Client: The target is a Roadblock/LAMTOR2 domain-containing protein, with this sequence: MLSIPTRKRTAPTQLLQLAKAEAHNILMNTRGVDFVMICSSDGFELGTVSHKNHHNTTKLAAVSSSILAMVTAFLKEIQLTGCNNITLDADNGKAILTAIPAVHYPMVMVTLSNKEVLLGQLLYSLKKASQTIAEADGE

The starting minibinder is: DDDDDDDEIIDALIIVASAFQALLTGGDIDIEKDDDYLIMELRHRGYTINIYRESDDGNIYLRVERDDDDNQ

The predicted pose of the binder on its target:
Amino acid sequence: MLSIPTRKRTAPTQLLQLAKAEAHNILMNTRGVDFVMICSSDGFELGTVSHKNHHNTTKLAAVSSSILAMVTAFLKEIQLTGCNNITLDADNGKAILTAIPAVHYPMVMVTLSNKEVLLGQLLYSLKKASQTIAEADGE
Amino acid sequence: DDDDDDDEIIDALIIVASAFQALLTGGDIDIEKDDDYLIMELRHRGYTINIYRESDDGNIYLRVERDDDDNQ
Repeated sequence: MLSIPTRKRTAPTQLLQLAKAEAHNILMNTRGVDFVMICSSDGFELGTVSHKNHHNTTKLAAVSSSILAMVTAFLKEIQLTGCNNITLDADNGKAILTAIPAVHYPMVMVTLSNKEVLLGQLLYSLKKASQTIAEADGE
Repeated sequence: DDDDDDDEIIDALIIVASAFQALLTGGDIDIEKDDDYLIMELRHRGYTINIYRESDDGNIYLRVERDDDDNQ
């Protein structure tokens, strides 16, 4: 046994707890937001906070991470970069997919809201939360 | 049988994912090139997806609408 197997990186647990806390703050402080989920960039649910029960969170995580990856790849093909948020506006509400560009543990924040949410305020809050989480991972 | 209010938003996300998959693989998708701020319009599986780029902050906006049923 030549080395300690723990070249200690910040454990994903602490970063996840911060991400969940940021998600909770958005849920509680933004009128119209029903649900916030943190998922891995490869589409696995890592944590969820919501005002009401929501089914199919596994499907939501998978499809949301896929959309973010595919839209980013498409934008790169047409020489556009800098996709930080994708806002899907549908008849009954909005889904906002926010990249968390953490260097070691990139994640996605998925936010579901009603159609009456003040989108500018929500996007600002999501941007700040994403920056906070990413900075915590940026050693 | 549970009535999930959020099923429509998840269904819209699935349509968007399917549309972009078709776009990236050369599949069956209709594309119309934009004017000033509309990147493109996609028509896929009875839905119209309008894709915009917000100029200031890198936000990509997708409007998903079910096409009107013209069953005359």

All structures and binding effects here are computed, and none has been measured.

What do the binder edits D4W and F20Y do?

Consultant: Predicted binding is much weaker, and no reliable bound arrangement emerges. Both sit in the binder's helix, where D4 has no lasting contact but F20 lies against target M70, V71 and F74. A hydroxyl may suit that greasy patch poorly, though the bulky tryptophan could also be responsible.

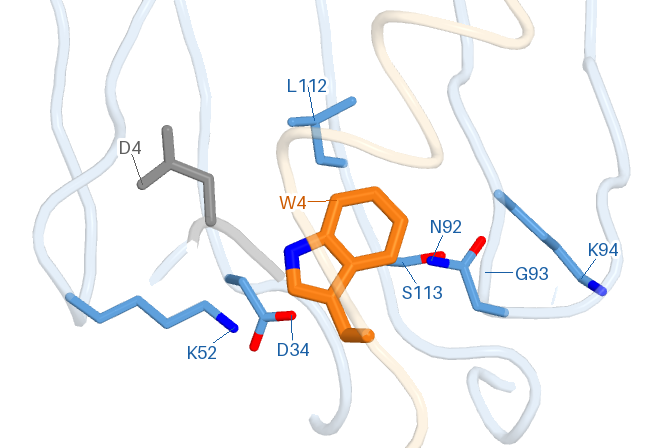
D4W, overlaid on the parent's pose near target K52, N92 and K94, with the old side chain gray, the new one orange and target residues blue. Each close-up shows one of several predicted models, with close polar atoms joined by dashes; the text follows the consensus of the predictions, so the two can differ.

Client: What about I10L with I39L?

Consultant: The modelled interaction gets stronger, so this mutant becomes the parent sequence. In the helix, L10 keeps target K59 and L60 and also reaches N56, while binder I14 takes over from L13 against target V63. Strand residue 39 only grazes the target either way. Leucine's preference for helices may help at 10, but neither edit is tested alone.

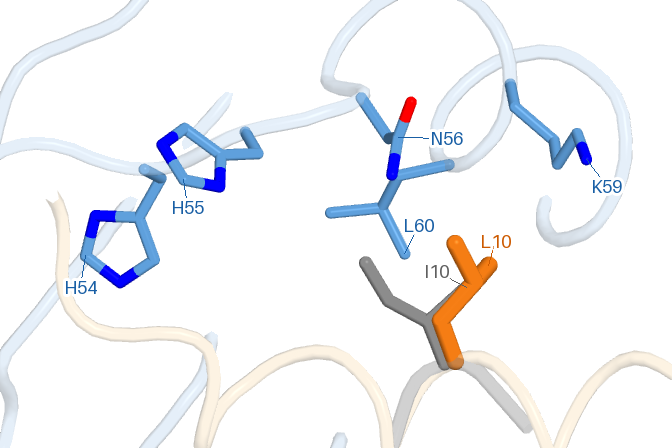
I10L beside target N56, K59 and L60.

Client: And D4S, D7S and L13F in the helix?

Consultant: Predicted binding is weaker. Binder L13 sits against target I67, L88 and A95, and phenylalanine extends to L60, V63, S64 and L97. However, binder A12 and I14 lose their contacts, and S7 gives up a faint touch on target N56. Residue 4 stays uninvolved. Filling more of the pocket does not guarantee a gain.

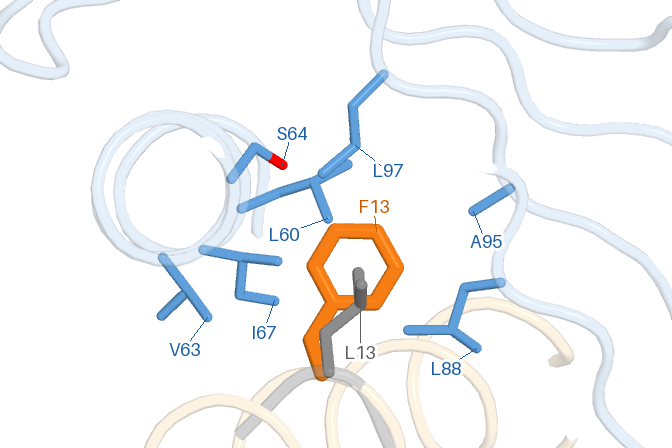
L13F among target V63, I67, L88 and L97.

Client: How does the mutant with D6S, V16A and F20H fare?

Consultant: The modelled interaction gets far weaker, with no dependable placement of the binder. In the parent's helix, D6 hydrogen-bonds to target H54, V16 meets I67 and L88, and F20 covers the M70 patch. Smaller or more polar replacements plausibly strip away several supports at once.

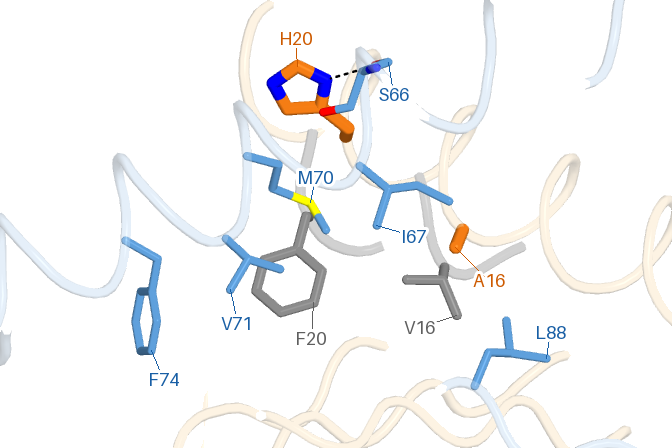
F20H and V16A near target I67, M70, F74 and L88.

Client: What happens with Q21R and L62I?

Consultant: Predicted binding is stronger, and both edits enter the parent sequence. Helix residue R21 only brushes target S66 and M70. Like the leucine, I62 rests on target I86 and pairs its backbone with T87 and D89. Isoleucine favors strands and may steady that pairing, but the contacts offer no clear explanation.

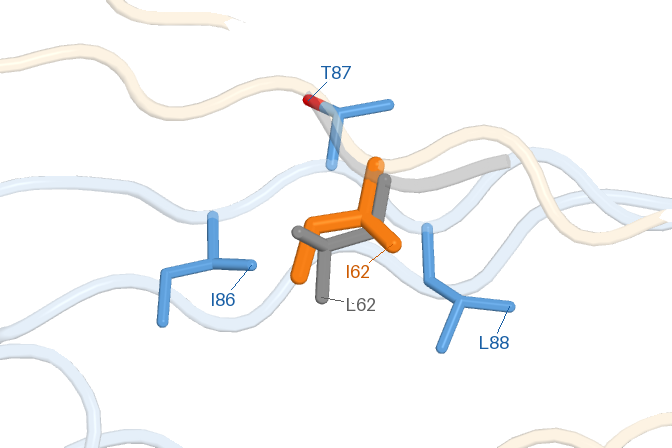
L62I beside target I86, T87 and L88.

Client: What do L13M, G58D and Y61L bring?

Consultant: Predicted binding is about the same, so the parent stays. M13 reaches more of its pocket, and loop residue D58 adds backbone bonds to target N85 and a salt bridge to K127. Against that, strand residue L61 loses the tyrosine's hydrogen bond to target D89, and bonds to target H54 and N92 disappear. Gains and losses may cancel.

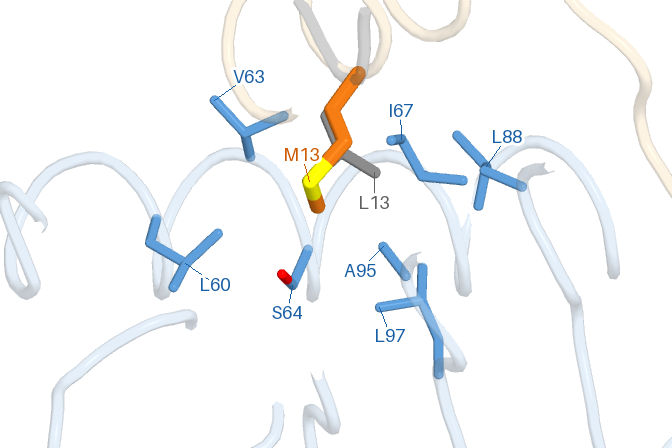
L13M among target L60, V63, I67 and L88.

Client: How about D6Y, N59H and I60V?

Consultant: The modelled interaction gets stronger, and this becomes the parent sequence. Y6 trades a hydrogen bond with target H54 for one to the H55 backbone, and lies against H54, L60 and L112. On the pairing strand, N59 hardly reaches the target, whereas H59 contacts N85, I86 and L123 and hydrogen-bonds to T87. V60 loses target L75 and I86 but keeps V71, C83 and the backbone pairing. The new rings, each combining packing with hydrogen bonding, are plausible contributors.

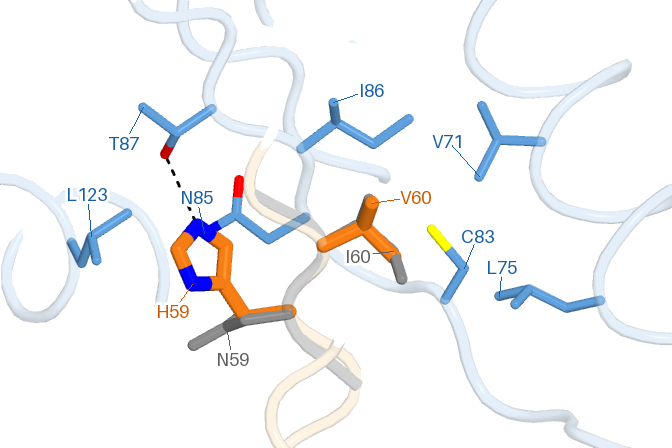
I60V and N59H near target V71, C83, N85, T87 and L123.

Client: What is the effect of D2E, L13F and I14V?

Consultant: There is no real change in predicted binding, and the parent stays. E2 preserves the salt bridge to target K52, and V14 remains marginal. F13 again spreads through the pocket, while binder V64 loses target L88. Phenylalanine therefore seems tolerable here, and may not explain the earlier decline by itself.

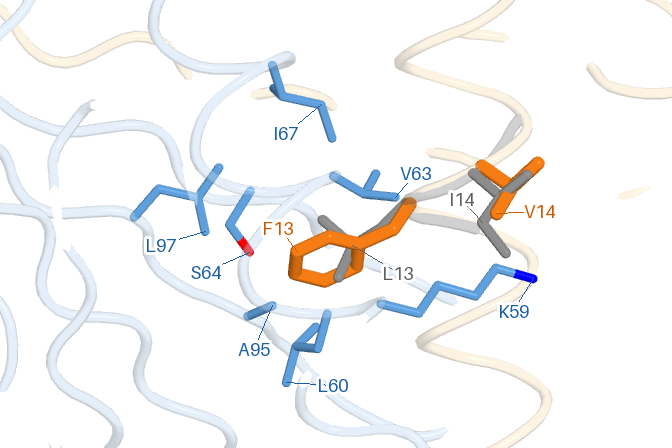
L13F and I14V near target K59, V63, I67 and L97.

Client: And L13M paired with E65R?

Consultant: The modelled interaction holds level, so neither is kept. M13 gains target L60 and S64 but lets go of L88 and L97. At the strand's end, R65 forms a salt bridge with target D91, while binder R63 loses its bond to the target A90 backbone. Contacts appear to be exchanged without net benefit.

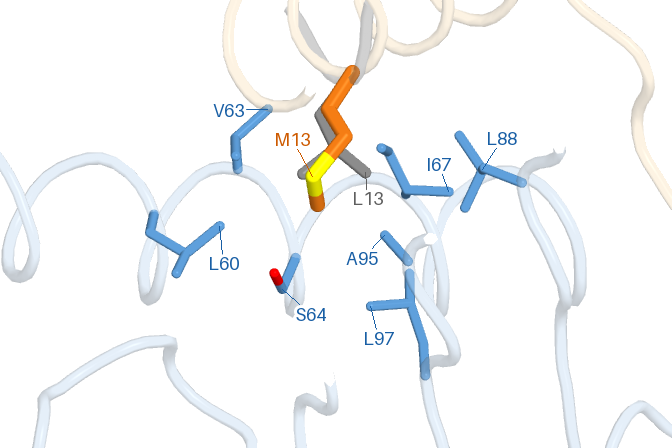
L13M near target L60, S64, L88 and L97.

Client: What comes of D1N, T25E and G58D?

Consultant: Predicted binding is stronger, making this the parent sequence. Binder residues 1 and 25 have no persistent target contact before or after. D58 retains glycine's backbone bonds to target N84 and N85, and adds packing and another hydrogen bond with N84. That could secure the entrance to the pairing strand, although G58D also appears in an earlier neutral mutant, and the other edits may act indirectly.

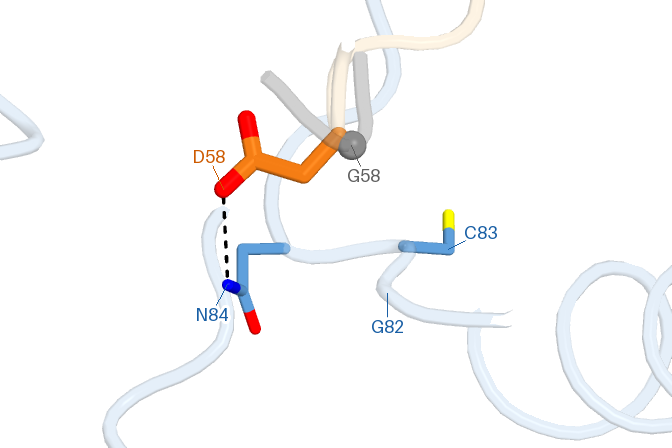
G58D beside target G82, C83 and N84.

Client: What about D3M, H59N and R63K?

Consultant: This mutant has weaker predicted binding. Helix residue M3 only skims the target loop around H54, and N59 keeps just N85 of the histidine's partners. On the same strand, R63 forms salt bridges with target D89 and D91 and bonds to the D89 and A90 backbone, whereas K63 scarcely reaches D89. Lysine keeps the charge but lacks arginine's broad hydrogen-bonding head.

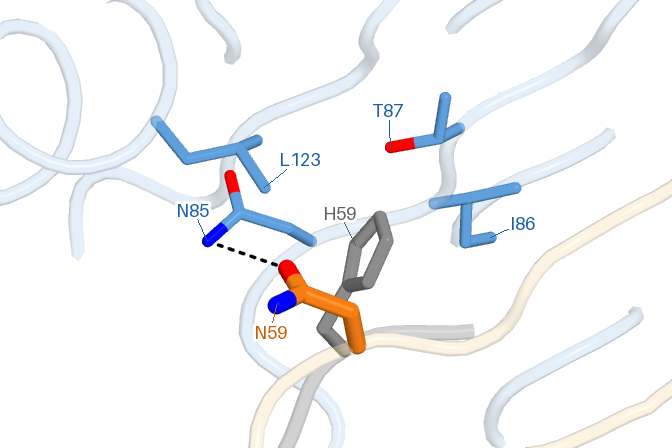
H59N near target N85, I86, T87 and L123.

Client: How do L13Y, H59F and R63H perform?

Consultant: The modelled interaction gets much weaker. Y13 hydrogen-bonds to target S64, but puts a polar group into a largely hydrophobic pocket. F59 cannot make histidine's bond to target T87, and H63 bonds to D89 without the salt bridges. Any of these could contribute.

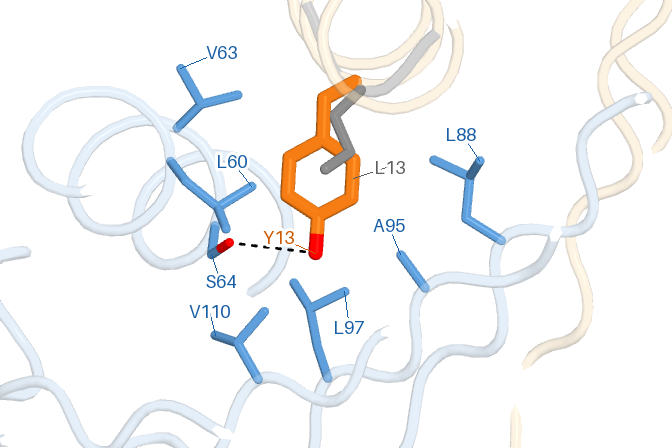
L13Y among target L60, S64, L88 and L97.

Client: And L13Y with V60A?

Consultant: Predicted binding is again far weaker. Y13 makes the same contacts, while A60 keeps its backbone pairing but no longer reaches target V71 or C83, probably leaving a gap. Both tyrosine mutants fare much worse than the phenylalanine ones, which casts suspicion on the hydroxyl without isolating it.

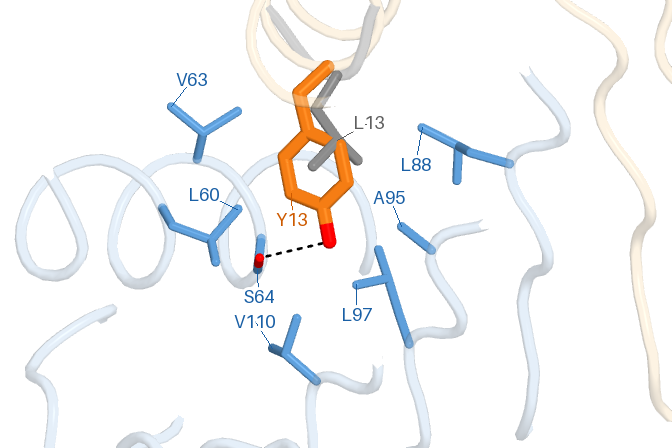
L13Y near target V63, S64, A95 and V110.

Client: What do K33I, R53E and D58L do?

Consultant: They make the modelled interaction weaker. On the binder's sheet, I33 loses the lysine's contact with target L80, and E53 touches L80 but gives up L75 and the bond to the T81 backbone. L58 shifts to target T81 and G82, abandoning the bonds to N84 and N85. This loop region seems to favor hydrogen bonding over added grease.

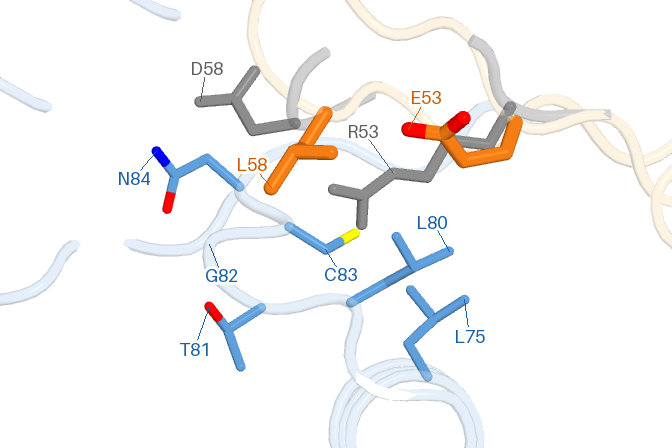
D58L and R53E near target L80, T81, G82 and N84.

Client: What about R21I and M40N?

Consultant: Predicted binding is much weaker, and the complex has no trustworthy pose. Binder R21 only grazes target M70, while strand residue M40 presses on F74. A short, polar asparagine could disrupt that hydrophobic cluster or the binder's own fold, though R21I may share the blame.

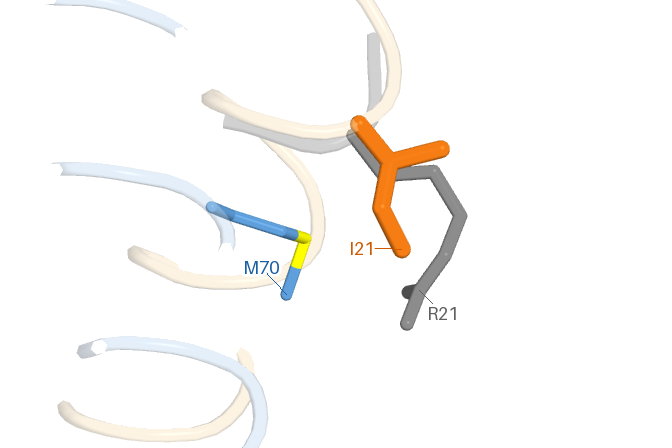
R21I beside target M70.

Client: How does L13M do alongside I31V?

Consultant: The modelled interaction is essentially unchanged, and the parent stays. M13 again swaps target L88 and L97 for L60 and S64. Strand residue 31 is peripheral, and valine merely drops a faint contact with target I78. Methionine looks like an acceptable substitute at 13, with no evident advantage.

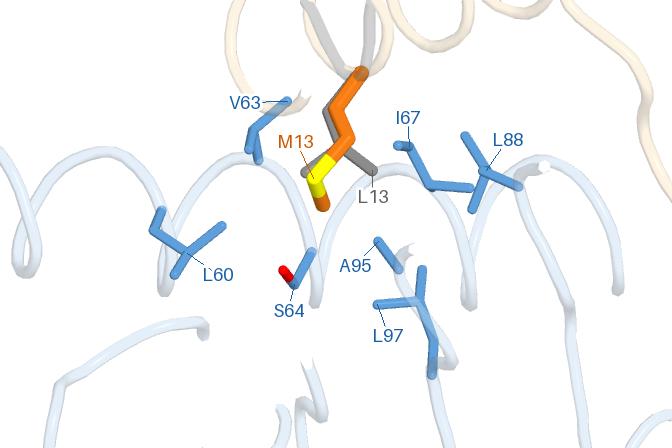
L13M among target V63, I67, A95 and L97.

Client: And H59N with R63K?

Consultant: Predicted binding is weaker, so this pair is costly even without D3M. N59 keeps target N85, L123 and the T87 bond this time, losing I86, while K63 again loses the salt bridges and backbone bonds. That repeated loss points toward R63K, but the edits are never separated.

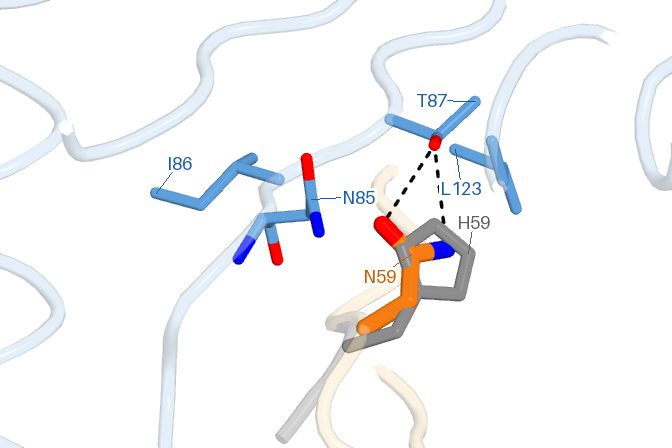
H59N beside target N85, T87 and L123.

Client: Which design comes out best overall?

Consultant: The one carrying D1N, D6Y, I10L, Q21R, T25E, I39L, G58D, N59H, I60V and L62I. Its predicted binding is far stronger than the starting design's, and its interface is modelled with confidence.

Its sequence is: NDDDDYDEILDALIIVASAFRALLEGGDIDIEKDDDYLLMELRHRGYTINIYRESDDDHVYIRVERDDDDNQ

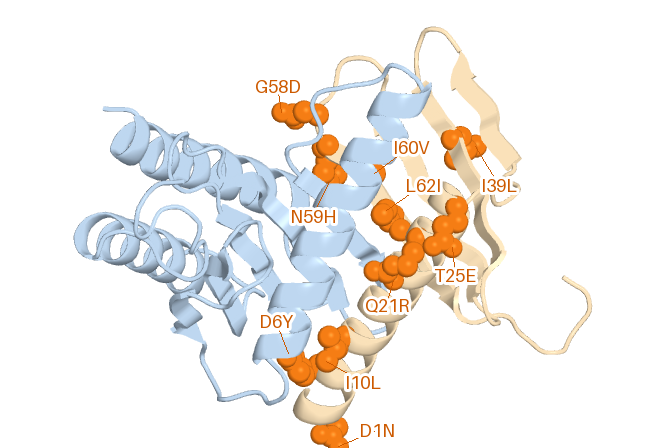
The final complex, with the target pale blue, the binder pale orange and side chains that differ from the start as orange spheres.

Client: What does this target want from a binder?

Consultant: The predictions favor a hydrophobic helix face beside a strand that pairs with the target's sheet, though combined edits leave individual preferences uncertain. On the helix, they favor tyrosine at 6 near target H54, leucine at 10 against L60, leucine or methionine at 13 in the pocket by I67, and valine at 16. Binder F20, L23, L24 and M40 supply nonpolar cover around target F74.

Along target N84 to D91, they favor aspartate at binder position 58, histidine at 59, valine and isoleucine at 60 and 62, and arginine at 63 facing the acidic D89 and D91. Binder R53 adds a bond to the target T81 backbone.

They argue against tyrosine at 13, polar replacements at 20 or 40, alanine at 16 or 60, lysine or histidine at 63, and edits that sacrifice the backbone bonds at 58.